An arginine near the start of a short stretch of helix stands out at this site, offering a positive charge beside a patch of hydrophobic side chains. The target is a bacterial NifU N-terminal domain-containing protein of the NIF system for iron-sulfur cluster assembly.

Target sequence: MISLYQERILDYYRNPRNRGTLSSPDFSSGMVNPSCGDAVSIQGTVKGDRVELCLFEGKGCVISQAMASMLTQQVVGKTIADIQNMDAEYMLSLLGMDLGPTRLKCALLPLEALKKGLSELRTESA

The starting design is a 68-residue minibinder: PLSYEEAMEILNEMENFFEKKLQNMIEEAKEEGGEDSEEIIEMLEMLMVEFFIMFNRLELMIDKIYNQ

This is the structural model for those sequences.
Amino acid sequence: MISLYQERILDYYRNPRNRGTLSSPDFSSGMVNPSCGDAVSIQGTVKGDRVELCLFEGKGCVISQAMASMLTQQVVGKTIADIQNMDAEYMLSLLGMDLGPTRLKCALLPLEALKKGLSELRTESA
Amino acid sequence: PLSYEEAMEILNEMENFFEKKLQNMIEEAKEEGGEDSEEIIEMLEMLMVEFFIMFNRLELMIDKIYNQ
Repeated sequence: MISLYQERILDYYRNPRNRGTLSSPDFSSGMVNPSCGDAVSIQGTVKGDRVELCLFEGKGCVISQAMASMLTQQVVGKTIADIQNMDAEYMLSLLGMDLGPTRLKCALLPLEALKKGLSELRTESA
Repeated sequence: PLSYEEAMEILNEMENFFEKKLQNMIEEAKEEGGEDSEEIIEMLEMLMVEFFIMFNRLELMIDKIYNQ
């Protein structure tokens, strides 16, 4: 009855990895999907050019929360540049199923939040 | 006739309605507790995933029809 994709989505939704907040994050950002009101926030720390910790909070769509949990597991240890090169195809590969364009936007919400947070993470002293 | 954008909006409104309804039911079950609450919560969470899969299939069909 339940496909392998349903089981994977359900597992990450019910047992989210990396859900939480940090007291002193190096980056913190959020995104809302105006079509459905889903919200995801991503926080983390960076050591050098690599993500050290990455946590999320969220409410709403099953897919956005499951994808946030999957994504935050994958980015630990990756460079900011590698993460900025992640795209829809990468996110679909984590999920393992095809999505329609609207549901794809929900699935991409955490990636957009993460990229926004990392792009706003600046060591610039001006 | 229904435009692609109108069809997608209707589909999304339906999914959002069911998701919010199920989320509220899950929250109520967690607040009330009781011996059956864990089983009820698991069933509702499974149903949320099943609805997502169904709505995604409907979206793919609509997308195929309008964008052949």

That arginine is the target's Arg103, and both binder helices reach it. Every structure and binding outcome here comes from prediction, and none from experiment. Each step makes one or two swaps in the working design, the best so far, and is judged against it.

## Step 1: Asn16→Pro

Asn16, in the binder's first helix, hydrogen-bonds to the backbone of target Ser35 and rests against Cys36. Predicted binding is essentially unaffected by Asn16→Pro. Proline makes no steady contact and usually strains a helix, so these loop contacts seem to count for little. Asn16 stays.

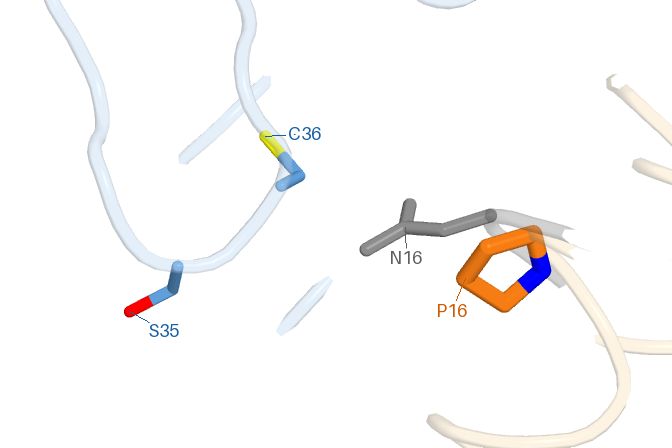
Asn16→Pro near target Ser35 and Cys36, with the old side chain gray, the new one orange and target residues blue. Here and below, any dashes link polar atoms that lie close in one sampled model; some don't hold up in repeat predictions, and the text doesn't count them.

## Step 2: Leu11→Asn

Leu11, also in the first helix, only grazes target Arg103. The Leu11→Asn variant is predicted to bind more strongly, and it becomes the working design. Asparagine is just as peripheral. Elsewhere, binder Leu60 picks up target Asp98 and Asn16 loses its bond to Ser35, but the contacts offer no clear explanation.

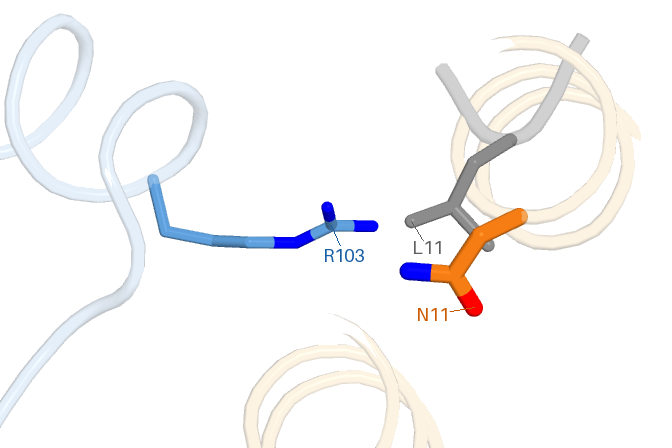
Leu11→Asn beside target Arg103.

## Step 3: Asn11→Ser and Phe52→Leu

Asn11 brushes Arg103, while Phe52, in the second helix, lies against target Ile9, Ile63, Leu99 and Arg103. Together the swaps reduce modelled binding, and neither is kept. Ser11 has no steady contact, and Leu52 gains Val62 but no longer reaches Leu99. Leucine may underfill this hydrophobic patch, though either swap could be responsible.

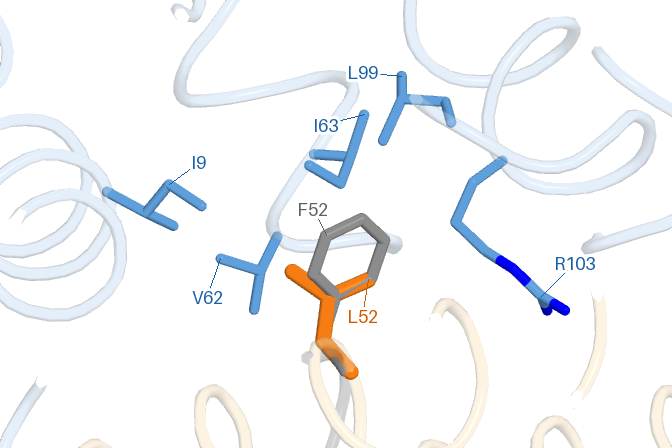
Phe52→Leu among target Ile9, Val62, Ile63, Leu99 and Arg103.

## Step 4: Met8→Leu and Met46→Ile

Binder Met8 skims target Pro101 and Thr102, and Met46 leans on Leu10. The computed effect of the pair is neutral, so both methionines remain. Leu8 makes no steady contact, while Ile46 still meets Leu10, suggesting that another hydrophobic side chain can do that job.

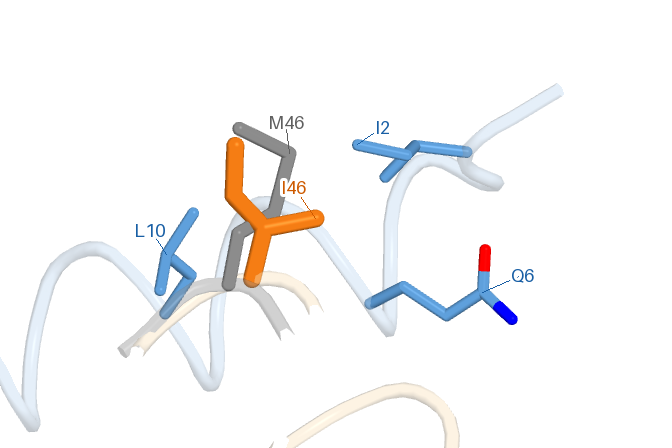
Met46→Ile near target Ile2, Gln6 and Leu10.

## Step 5: Asn12→Leu and Glu59→Lys

Binder Asn12 hydrogen-bonds to target Thr102 and Arg103. Glu59 sits against Gly100, Pro101 and Thr102, hydrogen-bonds to the Thr102 side chain and the backbone of Thr102 and Arg103, and forms a salt bridge with Arg103. Predicted binding is greatly diminished by these swaps, and they are dropped.

The variant cannot be placed on the target with confidence. Leucine cannot make Asn12's hydrogen bonds, and lysine would bring positive charge up to Arg103. Both are plausible causes that this step cannot separate.

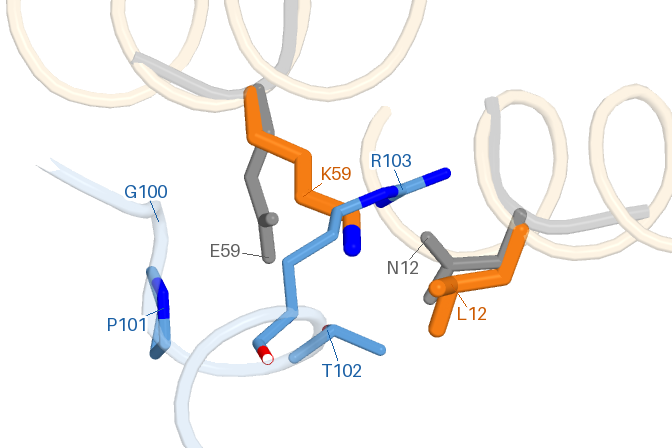
Glu59→Lys and Asn12→Leu, laid onto the earlier design's pose, beside target Gly100, Pro101, Thr102 and Arg103.

## Step 6: Phe52→Met

Here the binder's Phe52, which spans Ile9, Ile63, Leu99 and Arg103, changes alone. The Phe52→Met variant is expected to bind less strongly, so phenylalanine stays. Methionine holds the isoleucines but loses Leu99 and Arg103. Leucine also missed Leu99, so the broad ring probably bridges this patch better than either aliphatic chain.

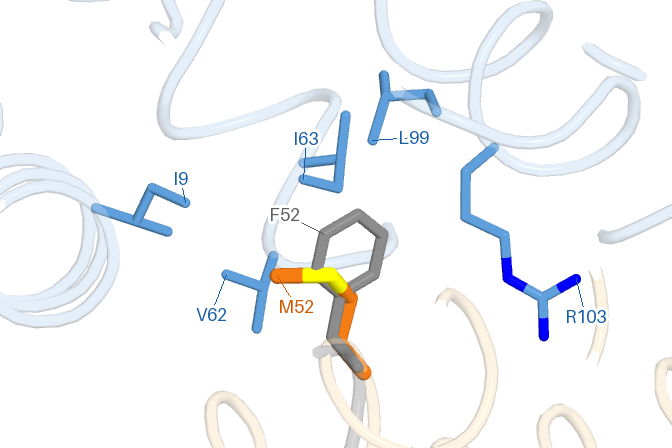
Phe52→Met among target Ile9, Val62, Ile63, Leu99 and Arg103.

## Step 7: Glu42→Arg

Glu42, in the second helix, lies along target Arg14 and forms a salt bridge with it. Reversing the charge does essentially nothing to predicted binding, and the swap is not adopted. Arg42 still lies against Arg14 despite their like charges. Perhaps water screens this pair enough that the salt bridge is worth little.

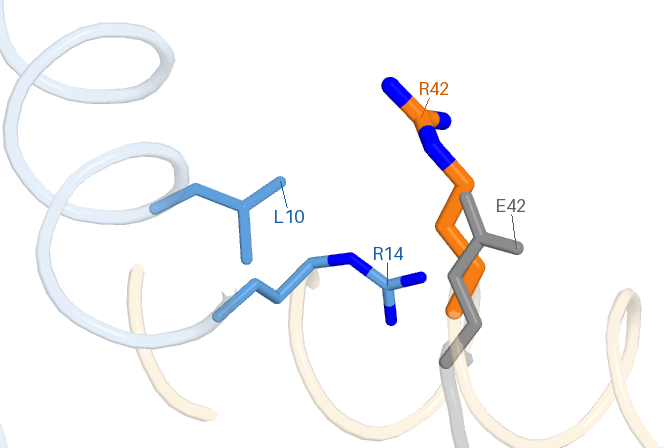
Glu42→Arg near target Leu10 and Arg14.

## Step 8: Glu59→Phe

Binder Glu59, with its hydrogen bonds and salt bridge at Thr102 and Arg103, is now swapped alone. The modelled effect is strongly detrimental, and the glutamate is retained. Phe59 touches Gly100 and Pro101 but makes none of the polar bonds. Backbone NH groups at the start of a helix lack partners within it, and a carboxylate suits them well. A ring probably covers this spot without satisfying them.

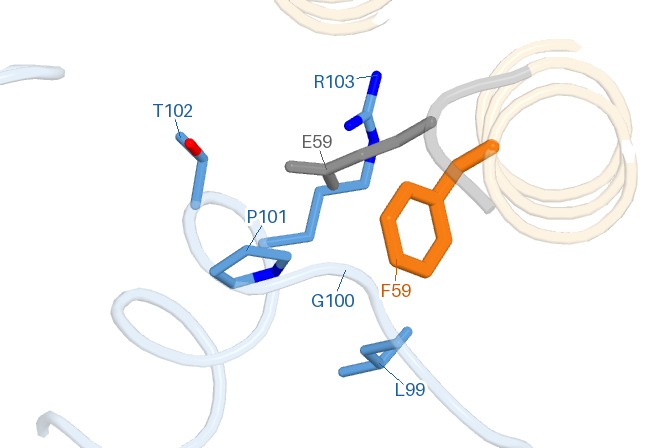
Glu59→Phe against target Leu99, Gly100, Pro101, Thr102 and Arg103.

## Step 9: Glu45→Tyr and Glu59→Asp

Binder Glu45 rests on target Tyr13 and Arg14, pairing with the arginine's charge, while Glu59 engages Gly100 through Arg103. Predicted binding is diminished by the two swaps, which are set aside.

Tyr45 keeps both neighbours without the salt bridge. Asp59 keeps the backbone hydrogen bonds but loses the Thr102 side-chain bond and the salt bridge to Arg103. The shorter acid may do only part of glutamate's job, which would fit a milder loss than with phenylalanine, although Tyr45 may contribute.

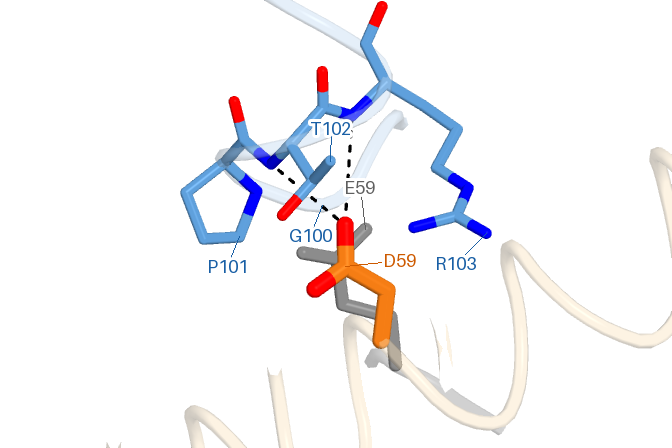
Glu59→Asp beside target Gly100, Pro101, Thr102 and Arg103.

## Step 10: Phe52→Met and Glu59→Tyr

These swaps replace the binder's ring on the hydrophobic patch and its carboxylate at Thr102 and Arg103. The variant is predicted to bind far less strongly and is discarded. Met52 reaches only Ile63 and Arg103, and Tyr59 lies over Leu99, Gly100 and Pro101 without hydrogen-bonding. Methionine alone cost less, so losing the carboxylate likely deepens the drop.

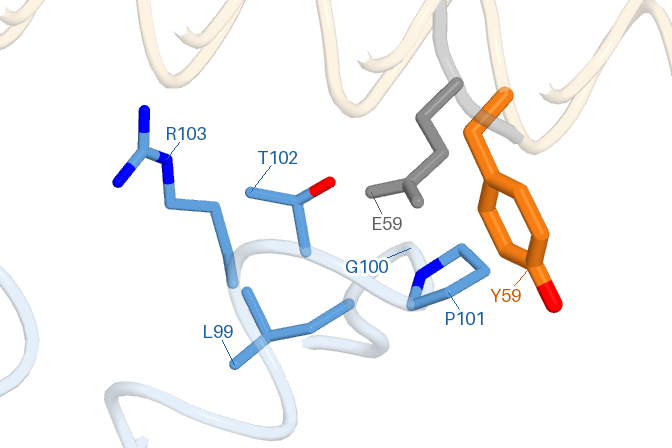
Glu59→Tyr over target Leu99, Gly100, Pro101, Thr102 and Arg103.

## Step 11: Gln23→Glu and Glu59→Leu

Gln23, in the first helix, makes only glancing contact with target Gly60, whereas Glu59 is closely bonded to Thr102 and Arg103. The pair sharply reduces computed binding, and the working design stands. Glu23 remains marginal, and Leu59 touches Gly100 and Arg103 with no polar bonds. The swaps are not separated, but the result matches the other variants lacking an acid at 59.

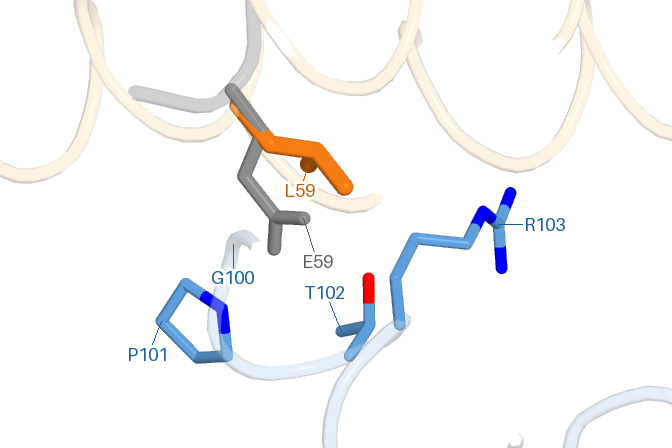
Glu59→Leu beside target Gly100, Pro101, Thr102 and Arg103.

## Step 12: Leu60→Ala

Binder Leu60 covers the target loop at Asp98, Leu99 and Gly100. The predicted effect of Leu60→Ala is detrimental, so leucine stays. Alanine has no steady contact, and neighbouring Glu59 loses its bond to the Arg103 backbone, among other losses. Leucine's bulk probably helps seat this part of the helix on the loop.

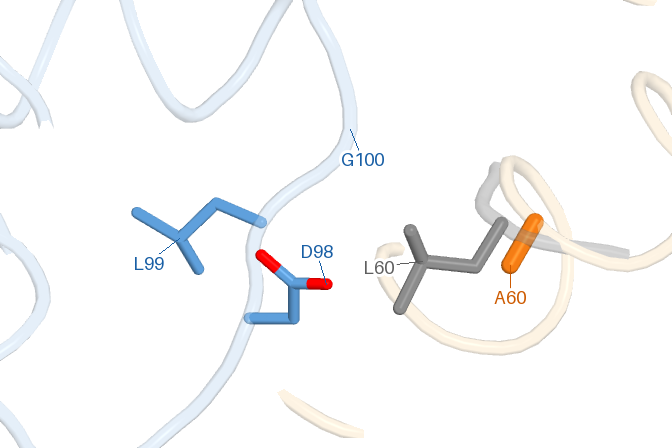
Leu60→Ala near target Asp98, Leu99 and Gly100.

## Step 13: Glu50→Gln

Binder Glu50 touches target Gln6 and hydrogen-bonds to it. Modelled binding is about the same with Glu50→Gln, which is not carried forward. Gln50 hardly reaches Gln6, so that hydrogen bond appears dispensable.

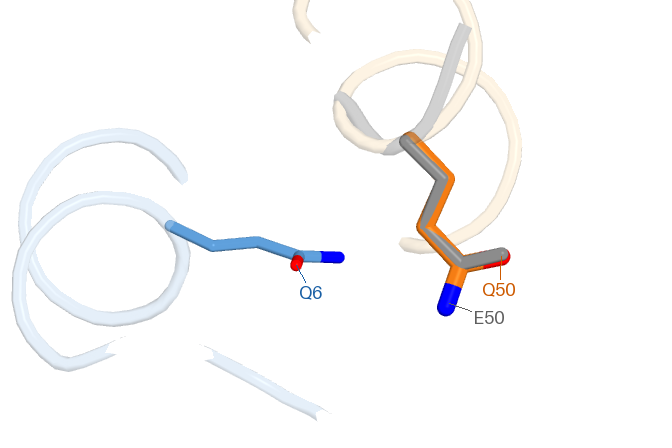
Glu50→Gln beside target Gln6.

## Step 14: Glu45→Gln and Asp63→Val

Binder Glu45 has its contacts with Tyr13 and Arg14, including the salt bridge, while Asp63, late in the second helix, just brushes target Pro101. This variant is expected to bind more strongly, and it becomes the working design.

Gln45 keeps both neighbours without the charge pair, Val63 settles against Pro101, and binder Glu42 gains a backbone hydrogen bond with Arg14. Valine should suit the nonpolar proline ring better than aspartate does, but neither swap is tested alone, so the credit belongs to the pair.

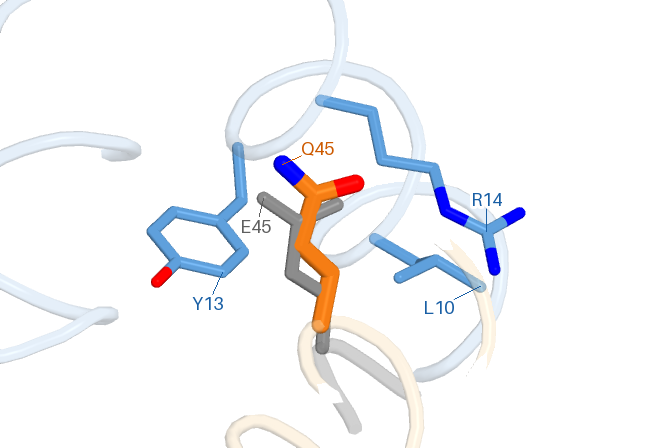
Glu45→Gln near target Leu10, Tyr13 and Arg14.

## Step 15: Glu19→Asp

Glu19, in the first helix, rests against target Cys61. Shortening it does essentially nothing to predicted binding, and Glu19 remains. Asp19 makes no steady contact, which suggests that Cys61 contributes little here.

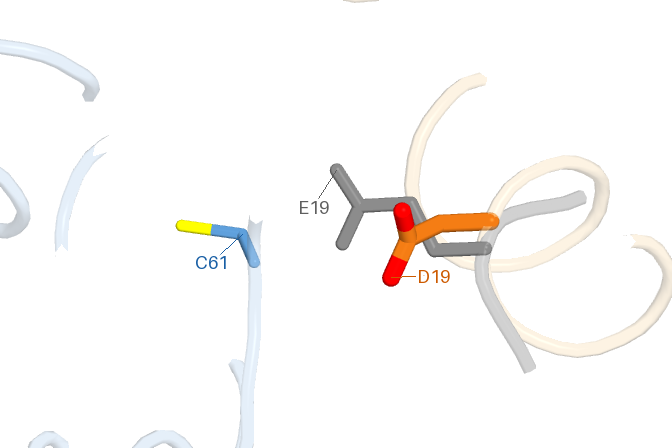
Glu19→Asp near target Cys61.

## Step 16: Glu42→Gln

Binder Glu42 now lies against Arg14 and hydrogen-bonds to it through the backbone. The computed effect of Glu42→Gln is neutral, and the working design is unchanged. Glutamine preserves both interactions, neither of which should need a charge, in keeping with the tolerance of arginine here.

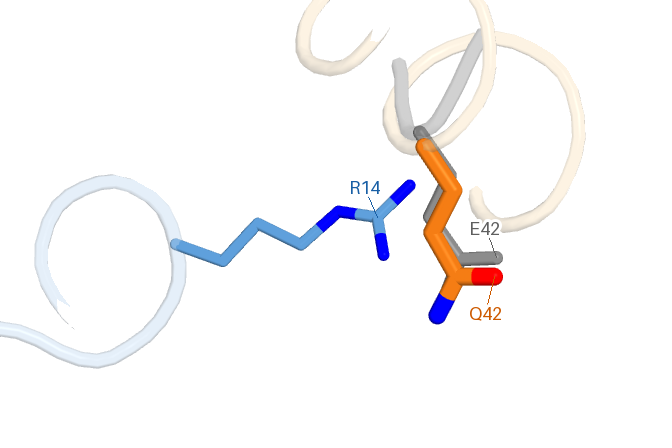
Glu42→Gln beside target Arg14.

## What the target wants

The best design overall comes from step 14 and carries Leu11→Asn, Glu45→Gln and Asp63→Val. It is predicted to bind far better than the start, with a confidently modelled interface.

Final sequence: PLSYEEAMEINNEMENFFEKKLQNMIEEAKEEGGEDSEEIIEMLQMLMVEFFIMFNRLELMIVKIYNQ

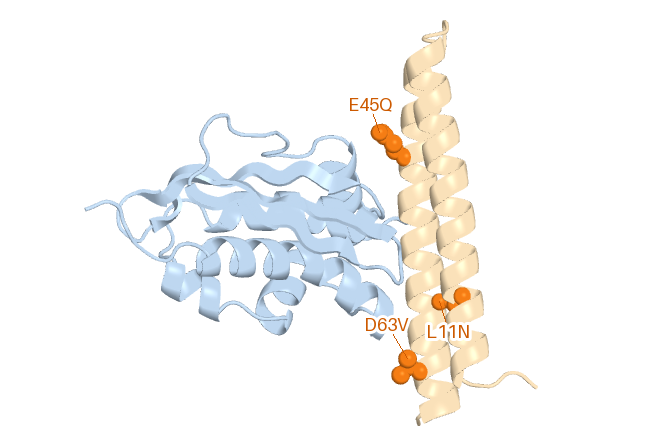
The final complex, with the target pale blue, the binder pale orange and side chains that differ from the start as orange spheres.

Above all, the predictions favor glutamate at binder position 59, where it reaches the backbone of target Thr102 and Arg103, the threonine side chain and the arginine's charge. They also favor phenylalanine at 52, across Ile63, Leu99 and Arg103, and a bulky hydrophobic residue such as leucine at 60, over Leu99 and Gly100. Binder Met48, Val49 and Ile53 extend the hydrophobic face, and Asn56 hydrogen-bonds to the backbone of Asp98 and Gly100, though none of these is varied.

At the margins, the models prefer asparagine to leucine at 11, for unclear reasons, and favor glutamine at 45 together with valine at 63 against Pro101. Salt bridges to target Arg14 look optional, and positions 16, 19, 42, 46 and 50 tolerate the swaps tried. The changes to avoid, on these predictions, are slimming the side chain at 52 or 60 and, most of all, giving up the acid at 59.